Client: Which surface of the target does this binder cover?

Consultant: A largely hydrophobic patch formed by two helices and a neighbouring loop of a DUF5063 domain-containing protein from Nostoc. The 81-residue minibinder lays its second and third helices across it. All structures and binding effects here are computed and would need confirming by experiment.

Client: The target sequence is: MLLLSIFTICRILFSNWYKYCDWAEGYSDNPEQDIITARKLLAELHLGIIDLLEIDLPDMNCEEEVETVRSSYELSSIYQRLKILPIDNYWDVFEPLNLEDNQPVLNSIIDDLNDIYQDLKRGLIIYNQAYFMEALWEWCFHFEIHWGAHLVGAQRAIHNYFS

The starting binder, our first reference, is: SYEEAFEEAKQNALDAMAELEEAEANADGDADADLIDDLSDNLMYLMFDLMAVVLNELKAQGKSDLEIPFESIDIVKNKFQ

A model of the two together, with the target as the first chain:
Amino acid sequence: MLLLSIFTICRILFSNWYKYCDWAEGYSDNPEQDIITARKLLAELHLGIIDLLEIDLPDMNCEEEVETVRSSYELSSIYQRLKILPIDNYWDVFEPLNLEDNQPVLNSIIDDLNDIYQDLKRGLIIYNQAYFMEALWEWCFHFEIHWGAHLVGAQRAIHNYFS
Amino acid sequence: SYEEAFEEAKQNALDAMAELEEAEANADGDADADLIDDLSDNLMYLMFDLMAVVLNELKAQGKSDLEIPFESIDIVKNKFQ
């Protein structure tokens, strides 16, 4: 029962992850359609990672081999592809639950979307080398410490654009 | 051969599944929780061993990086039923 659930989750994950990465690596000449597509893709990523976080994953076995894969792969930046988007900078707060001495910072949707791409693509490369458990751990860990904040920041800014 | 590697990995996963199902059926409260967790972890690794056999075959066939994750999952799910 648990195993069929994890394969169902992984299949949905890969559909959403590959759609996002394919969009990021692709071409667009319509700024308005591009940000509509991005909004939908980010929502699908968010649901997928939350479903993955519900799984109690076993410990990793191949940590050093994965680090070699991670270090050997050079990811291309997608900044130029993302410049077609109709918005970029927005105000954010680093520690939103810290109600004391907190200052707004200037963030970038383009940086957010590129950072998400880098973290997702790296895990896909690890997965395609048959380090399946390690790829799942890669996405979950970096969601917590890196691309998760970028995801919700970009979603907030995009929501404001359509409001 | 691919067929031999696949059938061995499949049988290992089926044996682990039967062991887990027996342990779940015989569970007596919280005392067996660590055993159930260990058996579940082992089954998950053996299912991924089977996926690795399929993934490596799809690579040898020249399938693209886009096709491989979906096809490997579908093959394992279909053959395991």

Is the binder mutant Tyr45Phe worse at binding than the reference?

Consultant: No, they're predicted to be comparable. Tyr45, on binder helix 2, rests against target Pro58, Asn61 and Met133 and hydrogen-bonds to the backbone of Asp59. Phenylalanine lacks the hydroxyl and keeps only Pro58 and Met133, so that bond seems dispensable. The reference changes only when a mutant beats it.

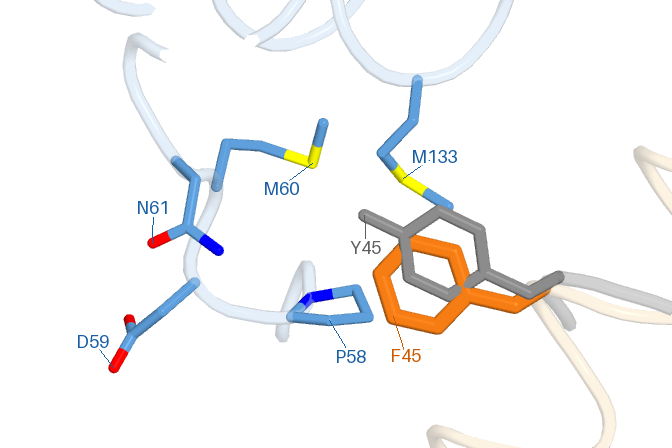
Tyr45Phe, with the old side chain gray, the new one orange, and target residues including Pro58, Asp59 and Met133 blue. Throughout, dashed lines are the polar contacts of just the one model drawn; the discussion ignores those that don't recur across predictions.

Client: True or false: Ala18Glu would outperform the reference.

Consultant: False, the two are expected to tie. This position is on binder helix 1, where neither side chain makes lasting contact with the target.

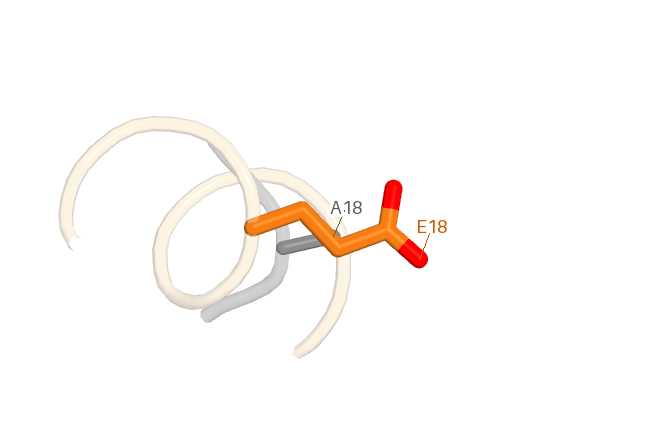
Ala18Glu, with no target residue near enough to show.

Client: Is Asn56Lys likely to gain or lose affinity?

Consultant: Likely neither; predicted affinity holds. Although it sits on binder helix 2, neither asparagine nor the longer, positive lysine steadily engages the target.

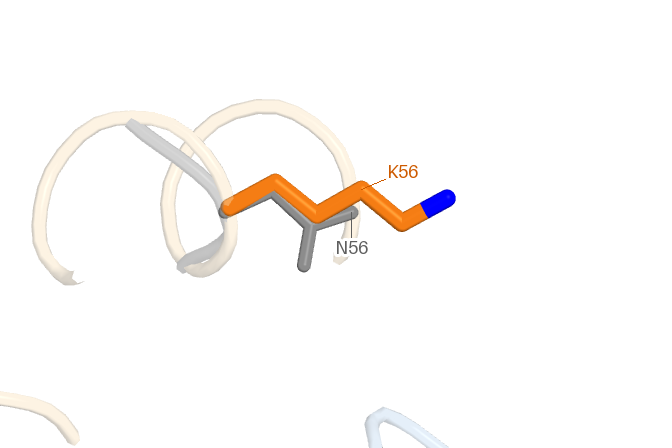
Asn56Lys, with no target residue within drawing range.

Client: Does Phe48Gln + Phe70Trp help or hurt?

Consultant: It hurts predicted binding. In the reference, Phe48 on helix 2 nestles among target Phe7, Phe132, Met133 and Leu136, while Phe70 on helix 3 covers target Arg11, Phe14, Ser15 and Tyr18. The mutant cannot be placed reliably. A polar amide may suit that oily pocket poorly, or tryptophan may be too bulky, but the swaps can't be judged separately.

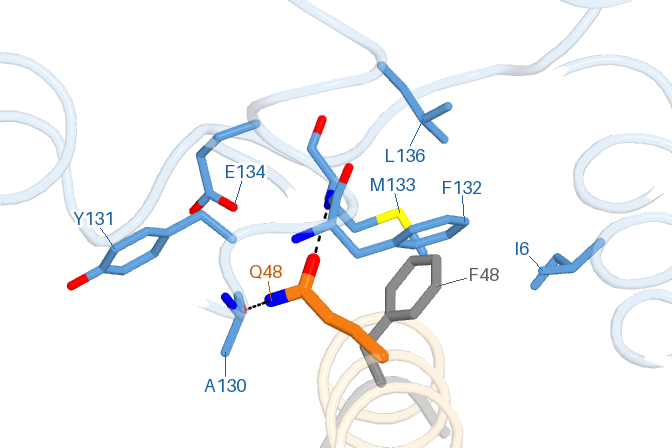
Phe48Gln, with target Ile6, Phe132, Met133 and Leu136.

Client: Is Tyr45Arg + Pro69Ile predicted to strengthen or weaken binding?

Consultant: Neither; predicted binding stays about the same. Arg45 keeps target Met133 and the bond to Asp59 but leaves Pro58 and Asn61. On helix 3, Ile69 retains proline's contacts with target Phe14 and Tyr18 and adds Tyr127. Binder Asp65 loses its backbone bond to target Tyr18, and binder Lys77 leaves target Phe7, so gains and losses may cancel.

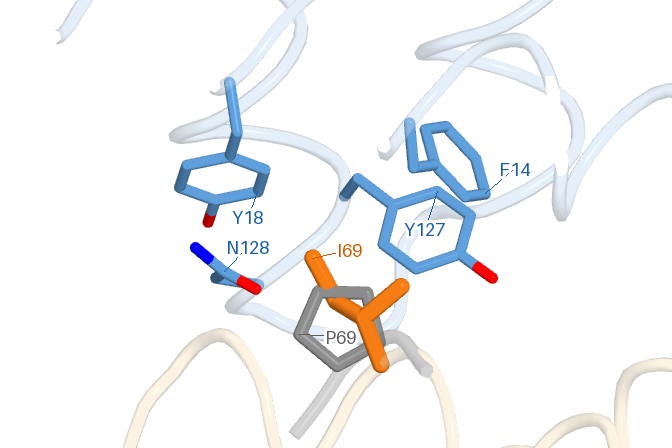
Pro69Ile, with target Phe14, Tyr18, Tyr127 and Asn128.

Client: Is it true that Ile73Glu would leave binding unaffected?

Consultant: Yes, essentially unaffected in this prediction. Ile73, on helix 3, lies against target Phe7, Cys10, Arg11 and Phe14. Glutamate gives up all but Arg11, forming a salt bridge there and a hydrogen bond to target Thr8. Neighbouring contacts shift too, suggesting that a rearranged fit lets polar bonds offset the lost packing.

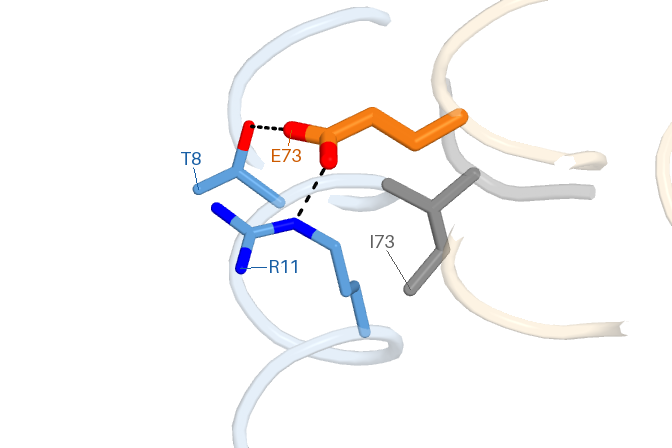
Ile73Glu, with target Thr8 and Arg11 and the old binder superimposed on the new pose.

Client: Is Tyr45Leu + Ala52Trp worse at binding than the reference?

Consultant: Yes, it's predicted to be worse. Tyr45 normally meets the target loop around Pro58, and the small Ala52, also on helix 2, touches target Phe132. Tryptophan might crowd that ring, but with two swaps and no trustworthy bound structure, the cause stays open.

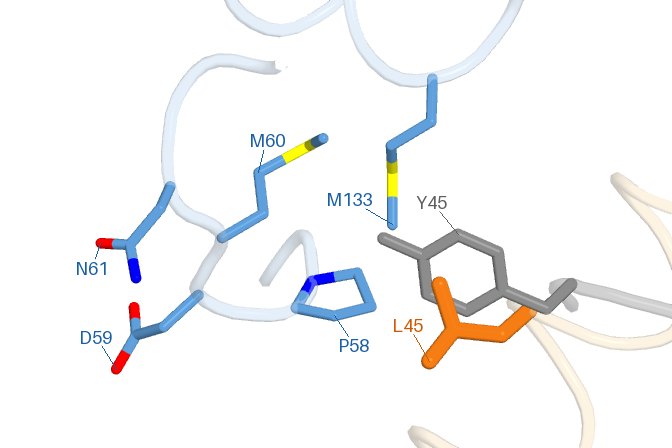
Tyr45Leu, with target Pro58, Asp59, Asn61 and Met133.

Client: True or false: Met51Gln would outperform the reference.

Consultant: True, it's computed to outperform it. Met51, on helix 2, leans on target Phe7 and Phe132. Glutamine, of similar length, stays against Phe132 and hydrogen-bonds to target Tyr127. That bond plausibly outweighs the packing lost here and elsewhere, as binder Ala52 leaves target Phe132 and binder Pro69 and Phe70 leave target Tyr18. This mutant becomes the reference.

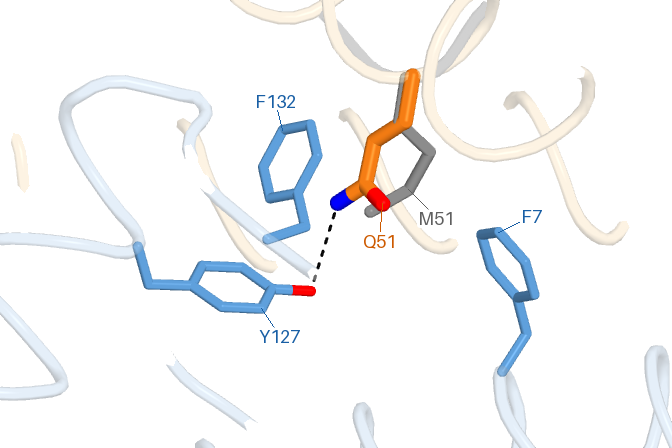
Met51Gln, with target Phe7, Tyr127 and Phe132.

Client: Assess whether Phe48Val + Leu66Arg is likely to gain or lose affinity.

Consultant: It's expected to lose affinity. Val48 still reaches target Phe132 and Met133, but no longer Phe7 or Leu136. Arg66, on helix 3, keeps leucine's contact with target Tyr18 and adds a salt bridge to target Asp22. Perhaps the bridge cannot repay an underfilled pocket, though neither swap is seen alone.

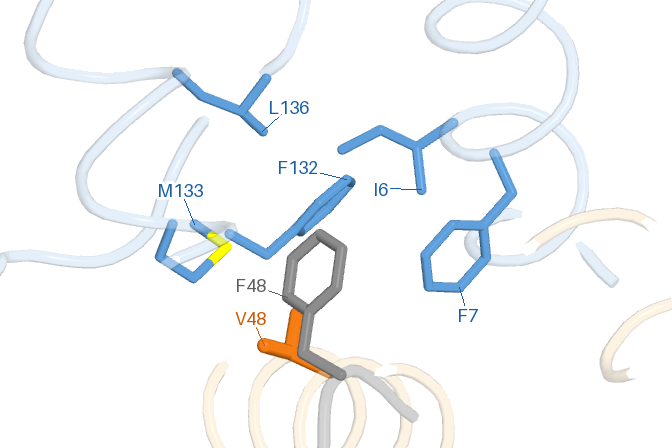
Phe48Val, with target Phe7, Phe132, Met133 and Leu136.

Client: Does Phe70Asp help or hurt?

Consultant: It hurts, as modelled. The ring spreads over target Arg11, Phe14 and Ser15, whereas aspartate offers only a salt bridge to Arg11. Binder Asp74, already paired with that arginine, stops packing against it. Covering this surface seems worth more than a second acid.

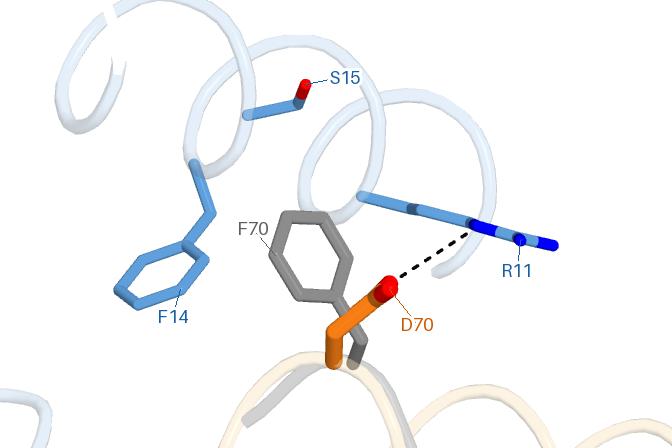
Phe70Asp, with target Arg11, Phe14 and Ser15.

Client: Is Met47Asp + Ile73Arg predicted to strengthen or weaken binding?

Consultant: Predicted to weaken it greatly. Met47, on helix 2, covers target Leu3 and Phe7, and Ile73 meets target Phe7, Cys10 and Arg11. No dependable pose emerges for the mutant. Burying two charges around the same aromatic ring is probably costly, but each swap's share is unknown.

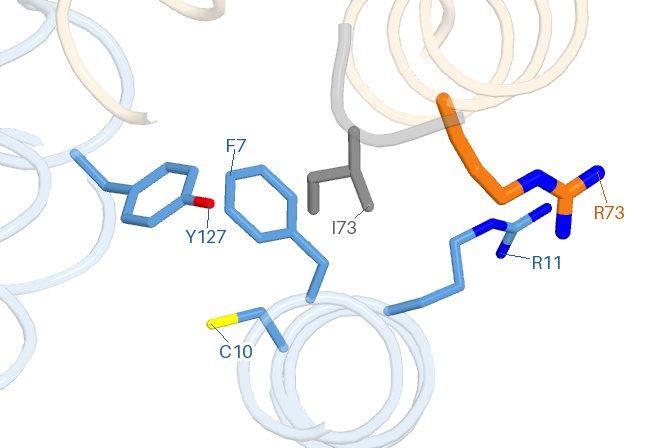
Ile73Arg, overlaid on the earlier design's pose, with target Phe7, Cys10, Arg11 and Tyr127.

Client: Is it true that Phe80Leu would leave binding unaffected?

Consultant: No, predicted binding rises. Phe80, near the end of helix 3, only grazes target Leu4, while leucine settles against it. Binder Ile73 also regains contact with target Phe14. The smaller, branched side chain may simply fit this edge better. The swap joins Met51Gln in the reference.

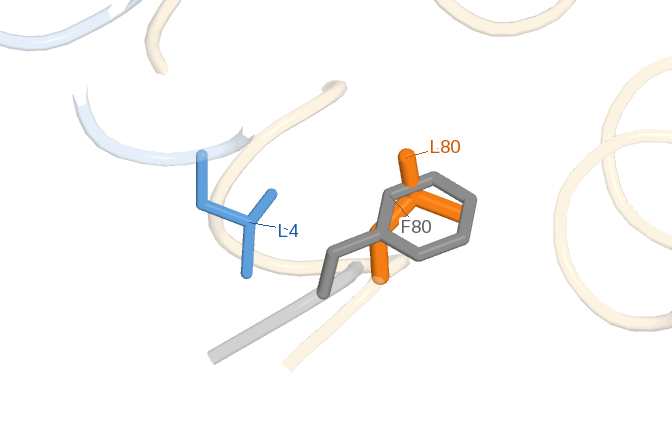
Phe80Leu, with target Leu4.

Client: Is Ile73Glu, made on this reference, worse at binding?

Consultant: Yes, far worse by prediction. Glutamate keeps target Phe7 and Arg11 but loses Cys10 and Phe14, and binder Leu80 comes off target Leu4. The salt bridge and hydrogen bond that accompany the earlier tie are absent, so the charge presumably sits in greasy surroundings without compensation. A swap tolerated in one background can be costly in another.

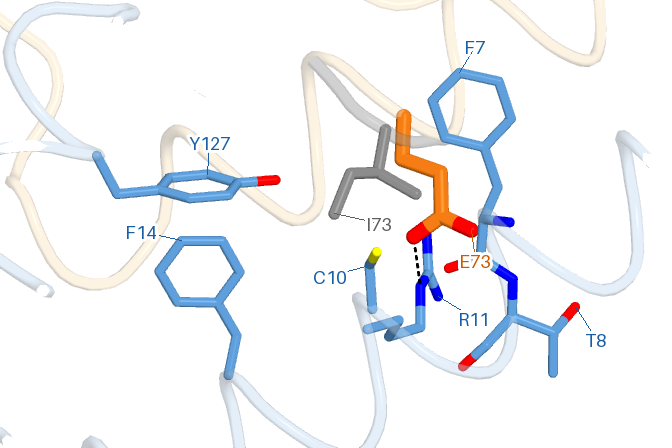
Ile73Glu, with target Phe7, Cys10, Arg11 and Phe14.

Client: True or false: Phe48Val + Asp74Trp would outperform the reference.

Consultant: False, it's predicted to underperform by a wide margin. The pair removes both the ring in the pocket by target Phe7 and Phe132 and the helix 3 acid that pairs with target Arg11. Either loss could matter, and the mutant's placement is too uncertain to read new contacts.

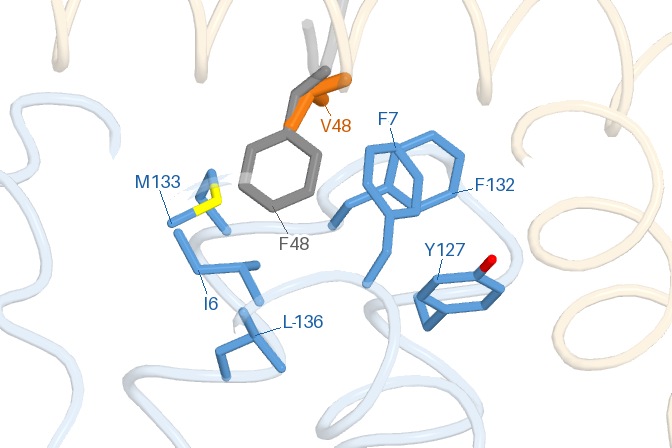
Phe48Val, with target Ile6, Phe7, Phe132, Met133 and Leu136.

Client: Is Leu43Tyr likely to gain or lose affinity?

Consultant: Likely to lose it, according to the prediction. Both side chains reach from helix 2 to target Leu3. Binder Ala52 and Pro69 regain target Phe132 and Tyr18, respectively, while binder Leu80 loses target Leu4. The larger ring may nudge the binder, but the contacts don't clearly explain the drop.

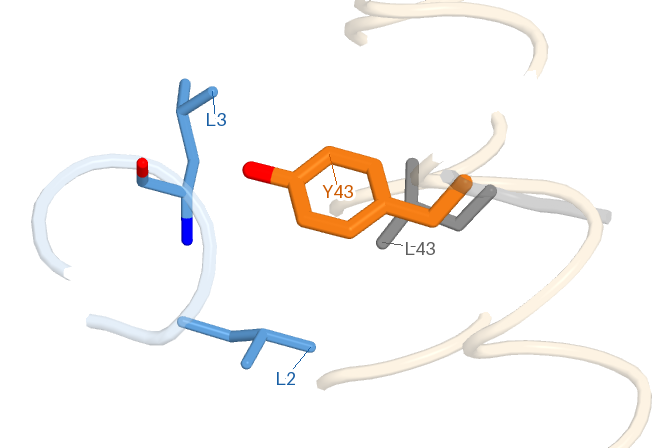
Leu43Tyr, with target Leu2 and Leu3.

Client: Does Asp37Lys + Pro69Val help or hurt?

Consultant: It helps predicted binding greatly. Asp37, on helix 2, has no stable target partner, whereas lysine forms a salt bridge with target Asp56 and hydrogen-bonds to the backbone of Asp56 and Leu57. Val69 keeps proline's contact with target Phe14 and adds Tyr127. Binder Phe48, Asp65 and Leu66 pick up target Ile6, Asn128 and Phe14, respectively, although binder Gln51 loses its bond to Tyr127 and binder Ile73 leaves Phe14.

A positive charge should suit this acidic loop, and valine adds hydrophobic contact while freeing the backbone from proline's constraint. The credit belongs to the pair, and both swaps enter the reference.

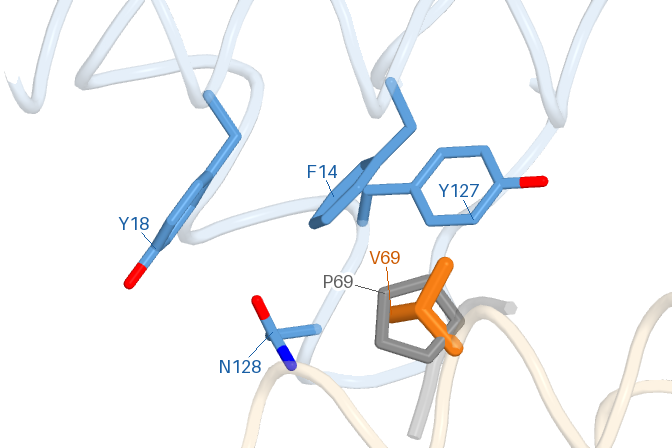
Pro69Val, with target Phe14, Tyr18, Tyr127 and Asn128.

Client: Is Tyr45Asn predicted to strengthen or weaken binding?

Consultant: Neither; predicted binding is about level, so the reference stands. Tyrosine lies against target Pro58 and Met133, which asparagine merely brushes. Even the ring appears to contribute little here.

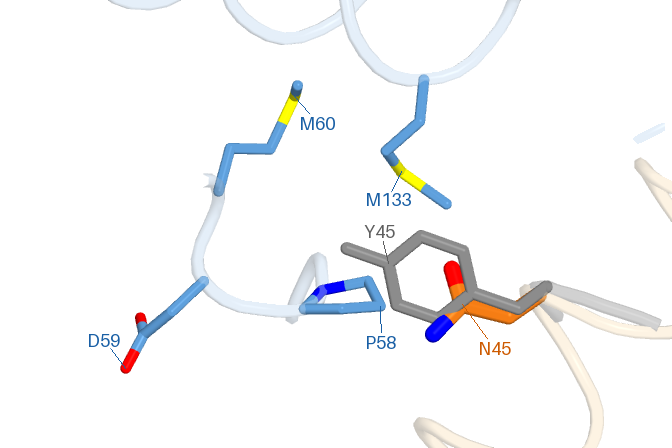
Tyr45Asn, with target Pro58, Asp59, Met60 and Met133.

Client: Which design comes out best overall?

Consultant: The one carrying Asp37Lys + Met51Gln + Pro69Val + Phe80Leu. It is predicted to bind far better than the start, with a confidently modelled interface.

Its sequence is: SYEEAFEEAKQNALDAMAELEEAEANADGDADADLIKDLSDNLMYLMFDLQAVVLNELKAQGKSDLEIVFESIDIVKNKLQ

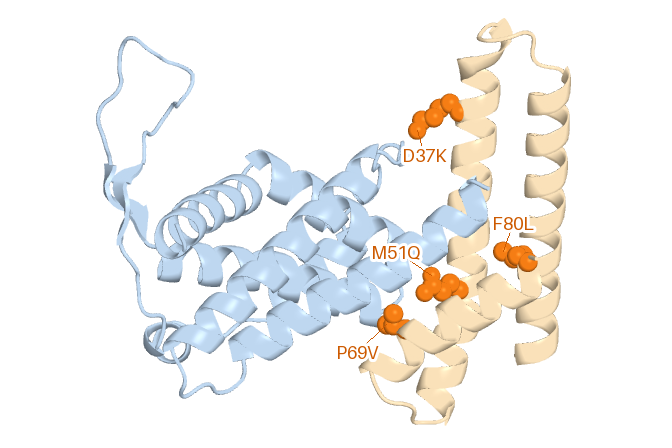
The whole final complex, with the target pale blue, the binder pale orange, and side chains that differ from the start as orange spheres.

Client: So what does this target want from a binder?

Consultant: The predictions favor a hydrophobic centre with polar partners around it. On the binder, that means aromatic Phe48 in the pocket by target Phe7, Phe132 and Leu136, nonpolar Met47 and Ile73 around target Phe7, and Phe70 over target Arg11 and Phe14. Leucine is preferred to the aromatics tried at binder positions 43 and 80, though Leu80's contact is not a steady part of the final interface.

Around that centre, they favor Lys37 facing target Asp56, together with Val69 by target Tyr127, and they retain Asp74 opposite target Arg11. Glutamine beats methionine at binder position 51, although its hydrogen bond does not persist. Binder positions 18, 45 and 56 tolerate the single swaps tried.

They argue against trading packing for charge at binder positions 70 and 73, where even a new salt bridge brings a tie at best. Shrinking Phe48, charging Met47, or putting tryptophan at binder positions 52, 70 or 74 also looks risky, though that evidence comes only from paired swaps.